Mutating a nanobody against a Streptomyces phosphopantetheine-binding protein

The target is a phosphopantetheine-binding protein from Streptomyces: MVAHAPTVTSEMILRLIRSQIPDIFAERPLSEDADLWQAGMDSLSSVAVVVAVEEEYDVEFPDELLTREVFSSAAAISAAVRGLVD

The starting nanobody, numbered sequentially rather than by an antibody scheme: QVQLVESGGGLVQAGGSLRLSCTASGRTSSIAIMAWFRQAPGKERDRVSAINWYDGVTWYHDSVKGRFTISRDNAKNTVYLQMNSLKPEDTAVYYCAASELILADTEEKYKYWGQGTQVTVSS

All structures and binding effects here are computational predictions, not laboratory measurements.

1. The starting nanobody is the first parent, and Y54D and D55N alter its CDR2. Y54 rests against target R68, while D55 hydrogen-bonds to the backbone and side chain of target S43, close to the like-charged D42. Predicted binding is far weaker. The mutant has no reliable bound structure, and the two mutations' effects cannot be separated.

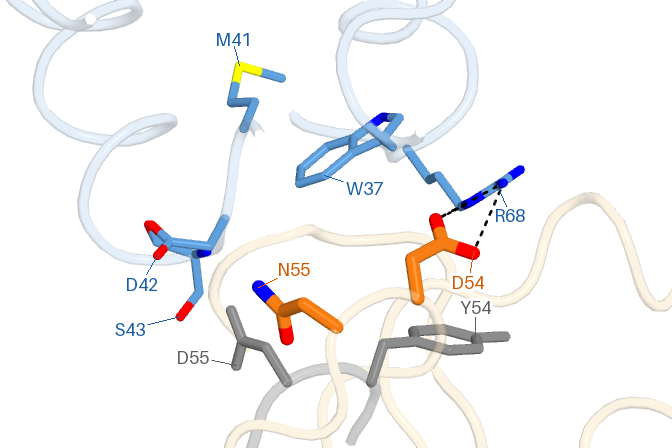
Y54D and D55N near target D42, S43 and R68, with old side chains in gray, new ones in orange and target residues in blue. In every panel, a dashed line is a polar contact in that particular model; the discussion ignores those that don't recur across predictions.

2. D55N is paired with I102F in CDR3. D55 bonds to target S43; I102 nestles among target W37, L66, T67, R68 and F71, sharing a main-chain hydrogen bond with L66. Predicted affinity is much lower, and no convincing complex forms. Asparagine may be a poorer partner for S43, the phenyl ring may be too bulky, or both.

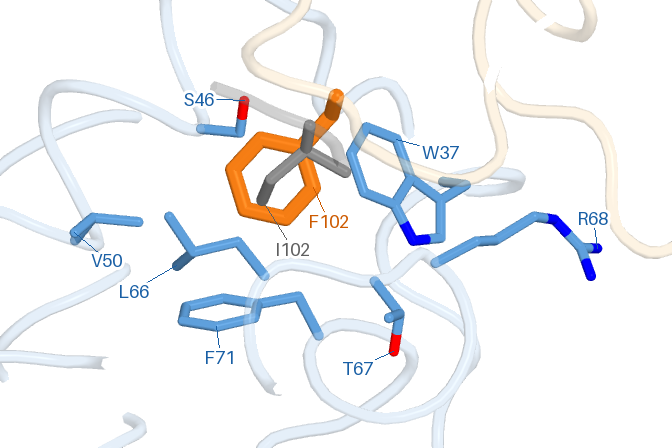
I102F among target W37, L66, T67, R68 and F71.

3. I102D alone puts an acid in place of the isoleucine lying against target W37, L66 and F71. The mutation is predicted to be severely damaging. The nanobody finds no dependable placement, probably because burying a charge among these nonpolar side chains is costly.

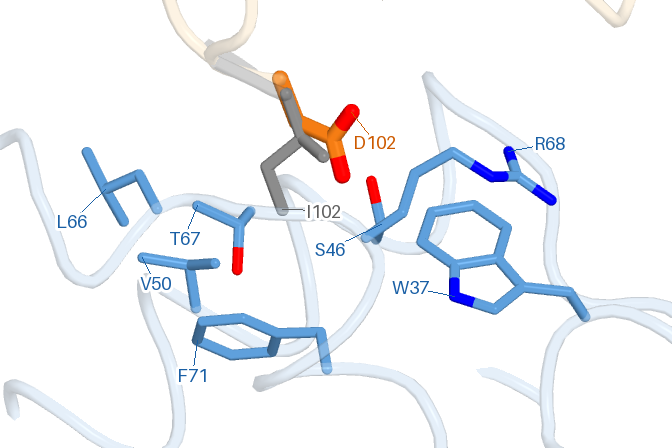
I102D with target W37, L66, R68 and F71.

4. L103H and K109Y both change CDR3, where L103 grazes target V47 and K109 forms a salt bridge with target D63. This mutant is expected to be a weaker binder. H103 meets V47 more fully, but Y109 only brushes D63. Elsewhere, binder Y54 trades target R68 for W37, binder I31 gains a backbone hydrogen bond to R68, and binder D55 presses against target D42. Binder N52 and V57 lose touch with target S43 and L44. The missing salt bridge is a plausible cause, though histidine may also contribute.

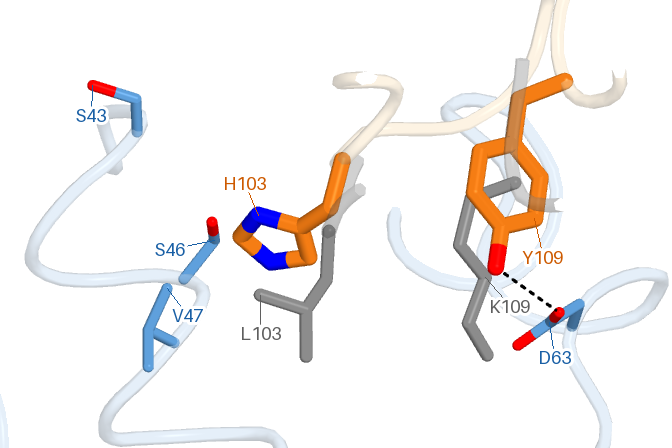
L103H and K109Y with target S43, S46, V47 and D63.

5. Y54W enlarges the ring beside target R68, and D55Y replaces the acid bonded to target S43. Predicted affinity is far lower than the parent's. There is no trustworthy complex to inspect, but adjacent large rings may crowd this part of the interface.

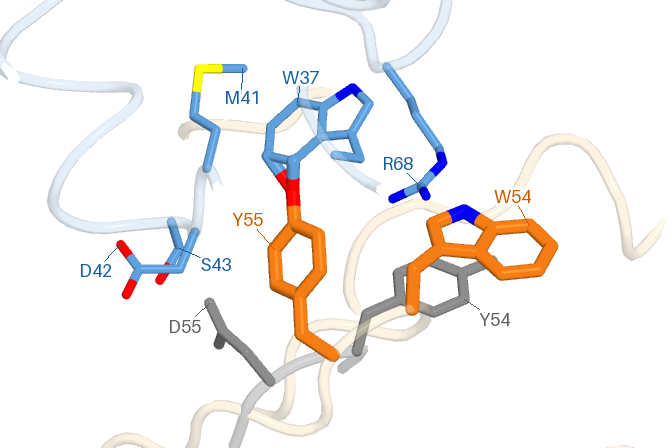
Y54W and D55Y near target W37, D42, S43 and R68.

6. D55Y now comes alone, changing the partner of target S43 while leaving binder Y54 intact. Predicted binding is again much weaker, with no settled binding mode. This mutation is thus enough to disrupt the modelled complex. Aspartate's compact shape and hydrogen bonds apparently outweigh any repulsion from target D42.

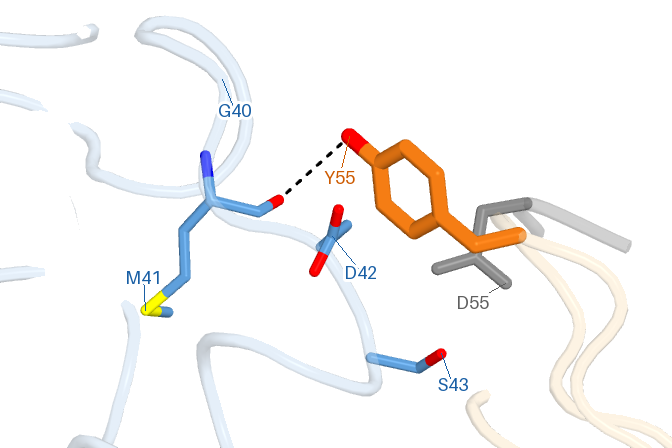
D55Y beside target G40, M41, D42 and S43.

7. L103I swaps the leucine that skims target V47 for its isomer. Predicted affinity is higher, and this mutant becomes the parent. I103 sits against both V47 and V50 on a target helix. Moving the branch nearer the backbone seems to fit these valines better while keeping the side chain nonpolar.

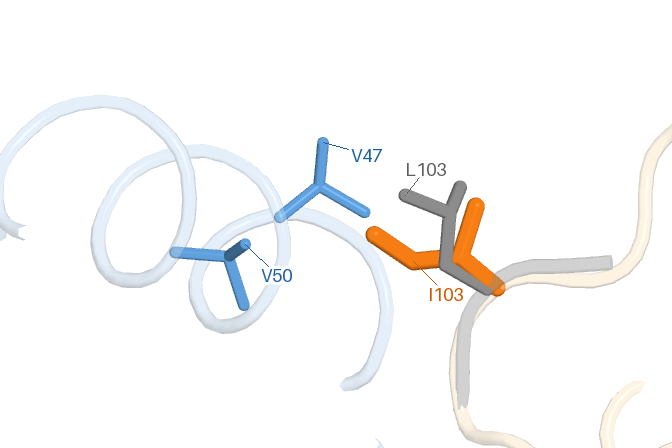
L103I with target V47 and V50.

8. Y54E puts a negative charge where tyrosine leans on target R68. The mutant is expected to be a weaker binder than its parent. E54 still touches R68 but forms no salt bridge. A flat ring probably offers the arginine a better surface than a flexible acid does.

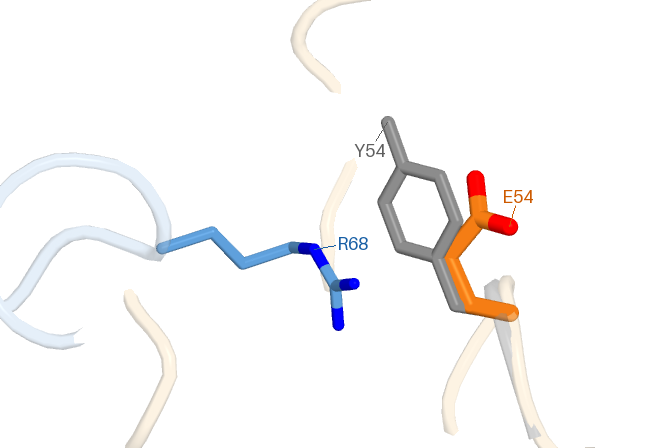
Y54E beside target R68.

9. I102L exchanges isomers at the residue surrounded by target W37, L66, T67, R68 and F71. Predicted binding is far weaker, and the nanobody's placement becomes uncertain. Since size and hydrophobicity hardly change, the site appears to select for isoleucine's shape, which also fits the phenylalanine and aspartate results.

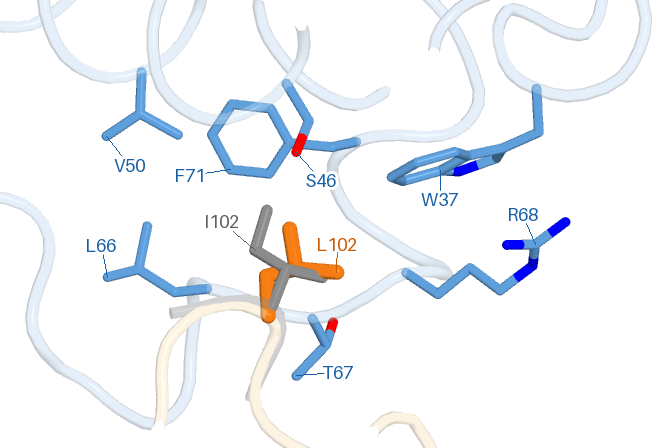
I102L among target W37, L66, T67, R68 and F71.

10. E100Y introduces a ring at a CDR3 position that only lightly meets target L66 and T67. Predicted affinity is lower. Y100 makes the same marginal contacts, so they do not explain the loss.

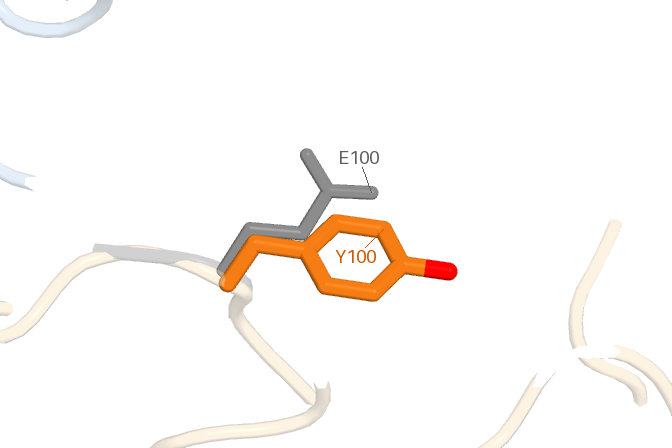
E100Y, with no target residue near enough to be drawn.

11. K109R changes the basic residue that touches target D63 and forms a salt bridge with it. The mutation is predicted to be advantageous and joins L103I in the parent. R109 keeps both interactions. Its broad guanidinium group may pair with the carboxylate more favorably, although the contacts themselves show no difference.

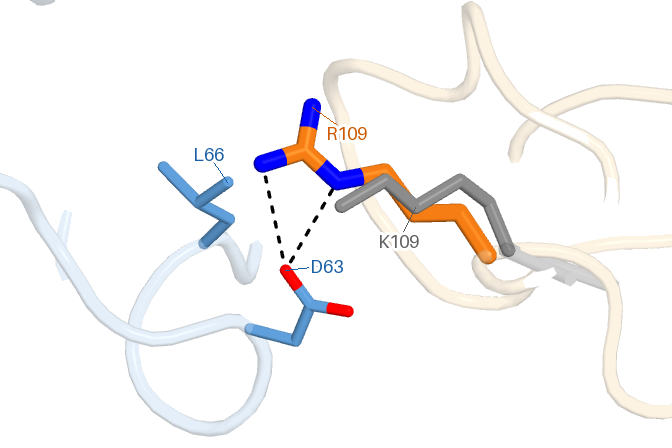
K109R with target D63 and L66.

12. Y54Q removes the ring against target R68, while E100I replaces a glutamate in faint contact with target L66. Together they give weaker predicted binding. Q54 still reaches R68, and I100 has no lasting contact with the target. Either could be responsible, as both positions have already proved sensitive to single mutations.

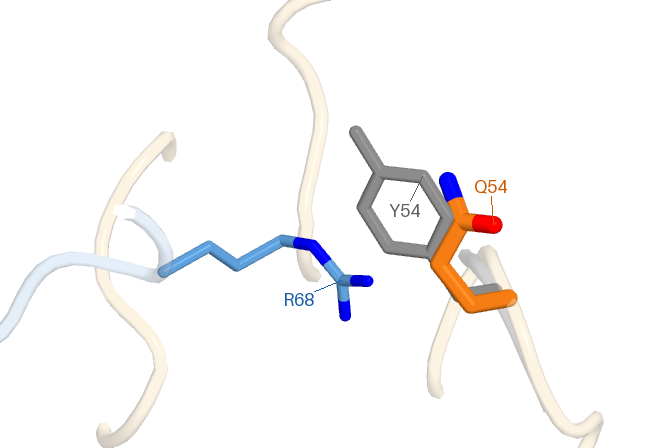
Y54Q beside target R68.

13. D55H changes the hydrogen-bond partner of target S43, and R109K restores lysine opposite target D63. Predicted affinity is much lower, with no well-defined complex. Mutant 7 docks with that same lysine and differs only at position 55, so the disruption points to histidine, whose ring probably cannot reproduce aspartate's hydrogen bonds.

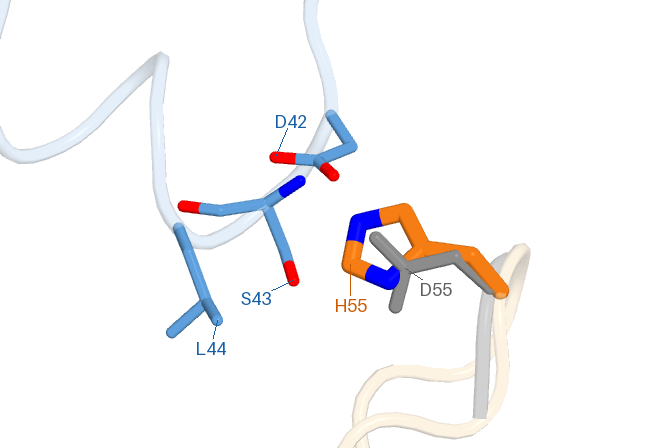
D55H laid onto the parent's pose, with target D42, S43 and L44.

14. Y54Q and D55T place neutral polar residues at the positions contacting target R68 and S43. This mutant is expected to be a far weaker binder, and no credible bound arrangement emerges. The mutations are not separated here, but the result matches every other mutant lacking binder D55, suggesting that polarity alone is insufficient there.

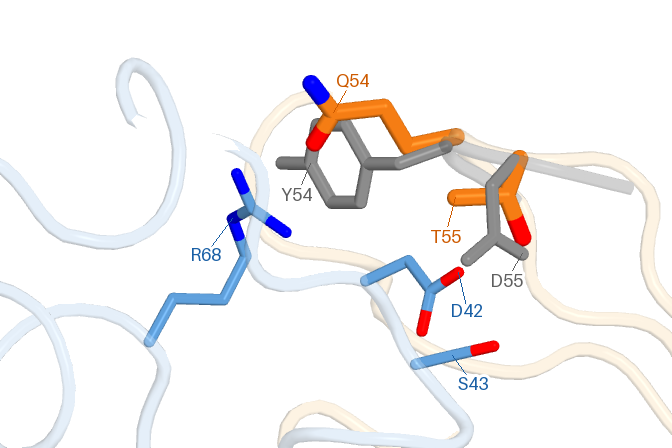
Y54Q and D55T laid onto the parent's pose, with target D42, S43 and R68.

15. L101E replaces the CDR3 leucine lying alongside target D63. The mutation is predicted to be highly damaging. The complex can no longer be modelled with confidence, and repulsion between the new glutamate and D63 is a likely reason.

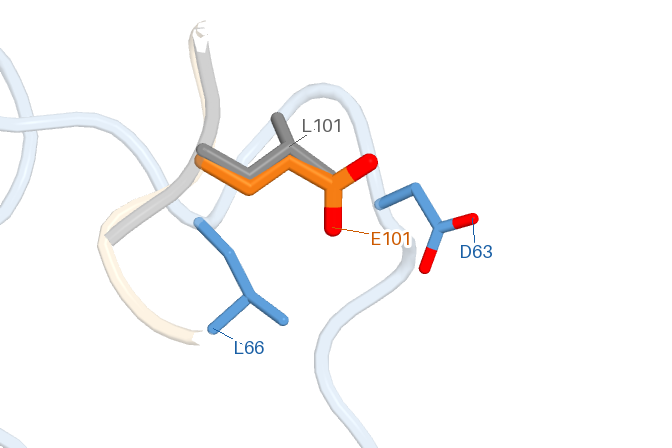
L101E near target D63 and L66.

16. Y54D replaces the ring on target R68, and R109Q removes the charge paired with target D63. Predicted binding is much weaker. D54 gains a salt bridge to R68, while Q109 touches and hydrogen-bonds to D63 without an ion pair. The new bridge apparently cannot make up for losing both the ring and the old bridge.

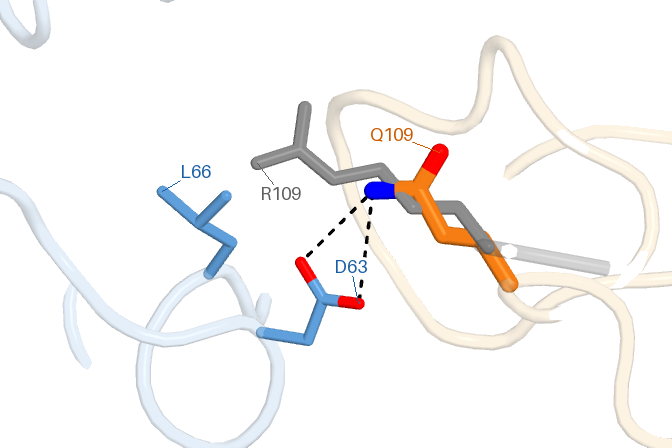
R109Q with target D63 and L66.

17. S30G and A32D alter CDR1 residues that make no persistent contact with the target. Predicted binding is stronger, and both mutations pass into the parent. G30 remains out of contact, while D32 just reaches target R68. Attraction to that arginine may help, as may glycine's backbone freedom, but neither mutation is tested alone.

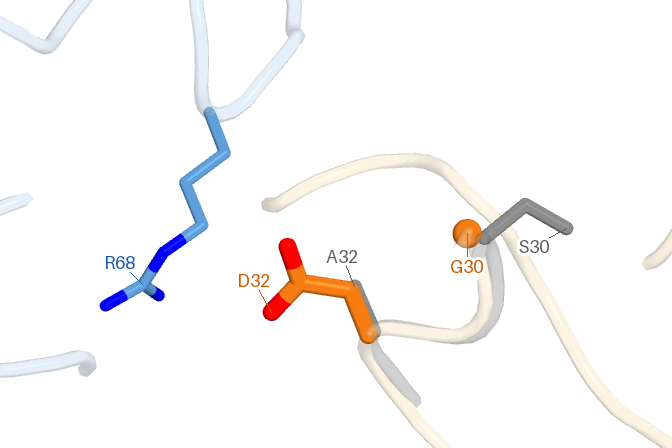
S30G and A32D with target R68.

18. L101R puts a positive charge on the residue resting against target D63. Predicted affinity is lower. R101 contacts target D63 and L66 and hydrogen-bonds to the D63 backbone, but forms no salt bridge. With glutamate also unfavorable, this position seems to prefer a nonpolar side chain, perhaps because either charge must shed water to fit.

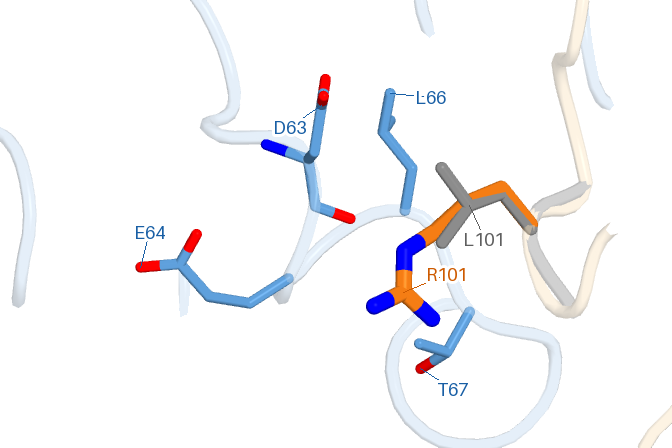
L101R near target D63, E64, L66 and T67.

19. E107A trims a CDR3 glutamate that has no stable contact with the target. The mutation is predicted to be tolerated, with essentially no change, and the parent keeps E107. A107 also stays clear of the target. Binder L101 gains contact with target L66, while binder R109 loses its close packing against target D63, shifts that appear minor or offsetting.

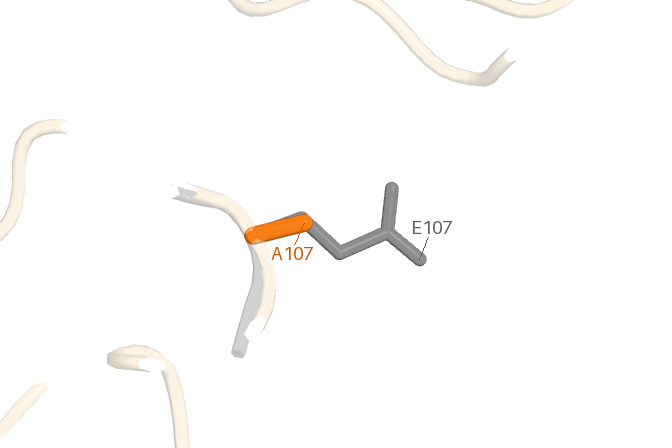
E107A, with no target residue close enough to be shown.

The best design is mutant 17, which carries S30G, A32D, L103I and K109R. Its interface is confidently modelled, and its predicted binding is far stronger than the starting nanobody's.

Its sequence is: QVQLVESGGGLVQAGGSLRLSCTASGRTSGIDIMAWFRQAPGKERDRVSAINWYDGVTWYHDSVKGRFTISRDNAKNTVYLQMNSLKPEDTAVYYCAASELIIADTEERYKYWGQGTQVTVSS

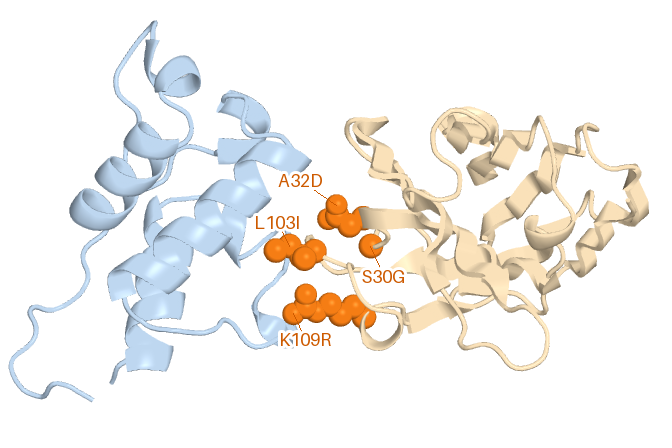
The whole final complex, with the target in pale blue, the nanobody in pale orange and side chains that differ from the start as orange spheres.

For this target, the predictions favor a binder anchored by I102 and D55. Isoleucine at 102 fits among target W37, L66, T67, R68 and F71, where even leucine is strongly disfavored. Aspartate at 55 hydrogen-bonds to target S43 and is worth keeping despite the nearby target D42. Binder N52 and V57 flank it, touching target S43 and L44, though neither is tested by mutation.

Around these anchors, the predictions favor isoleucine at 103 against target V47 and V50, arginine at 109 paired with target D63, tyrosine at 54 against target R68, and leucine at 101. Binder G30 and D32 help as a pair, E100 is best retained, and position 107 accepts alanine. The changes to avoid are replacing either anchor, putting a charge at 101, giving up the positive charge at 109, and trading the ring at 54 for an acid simply because an arginine lies opposite.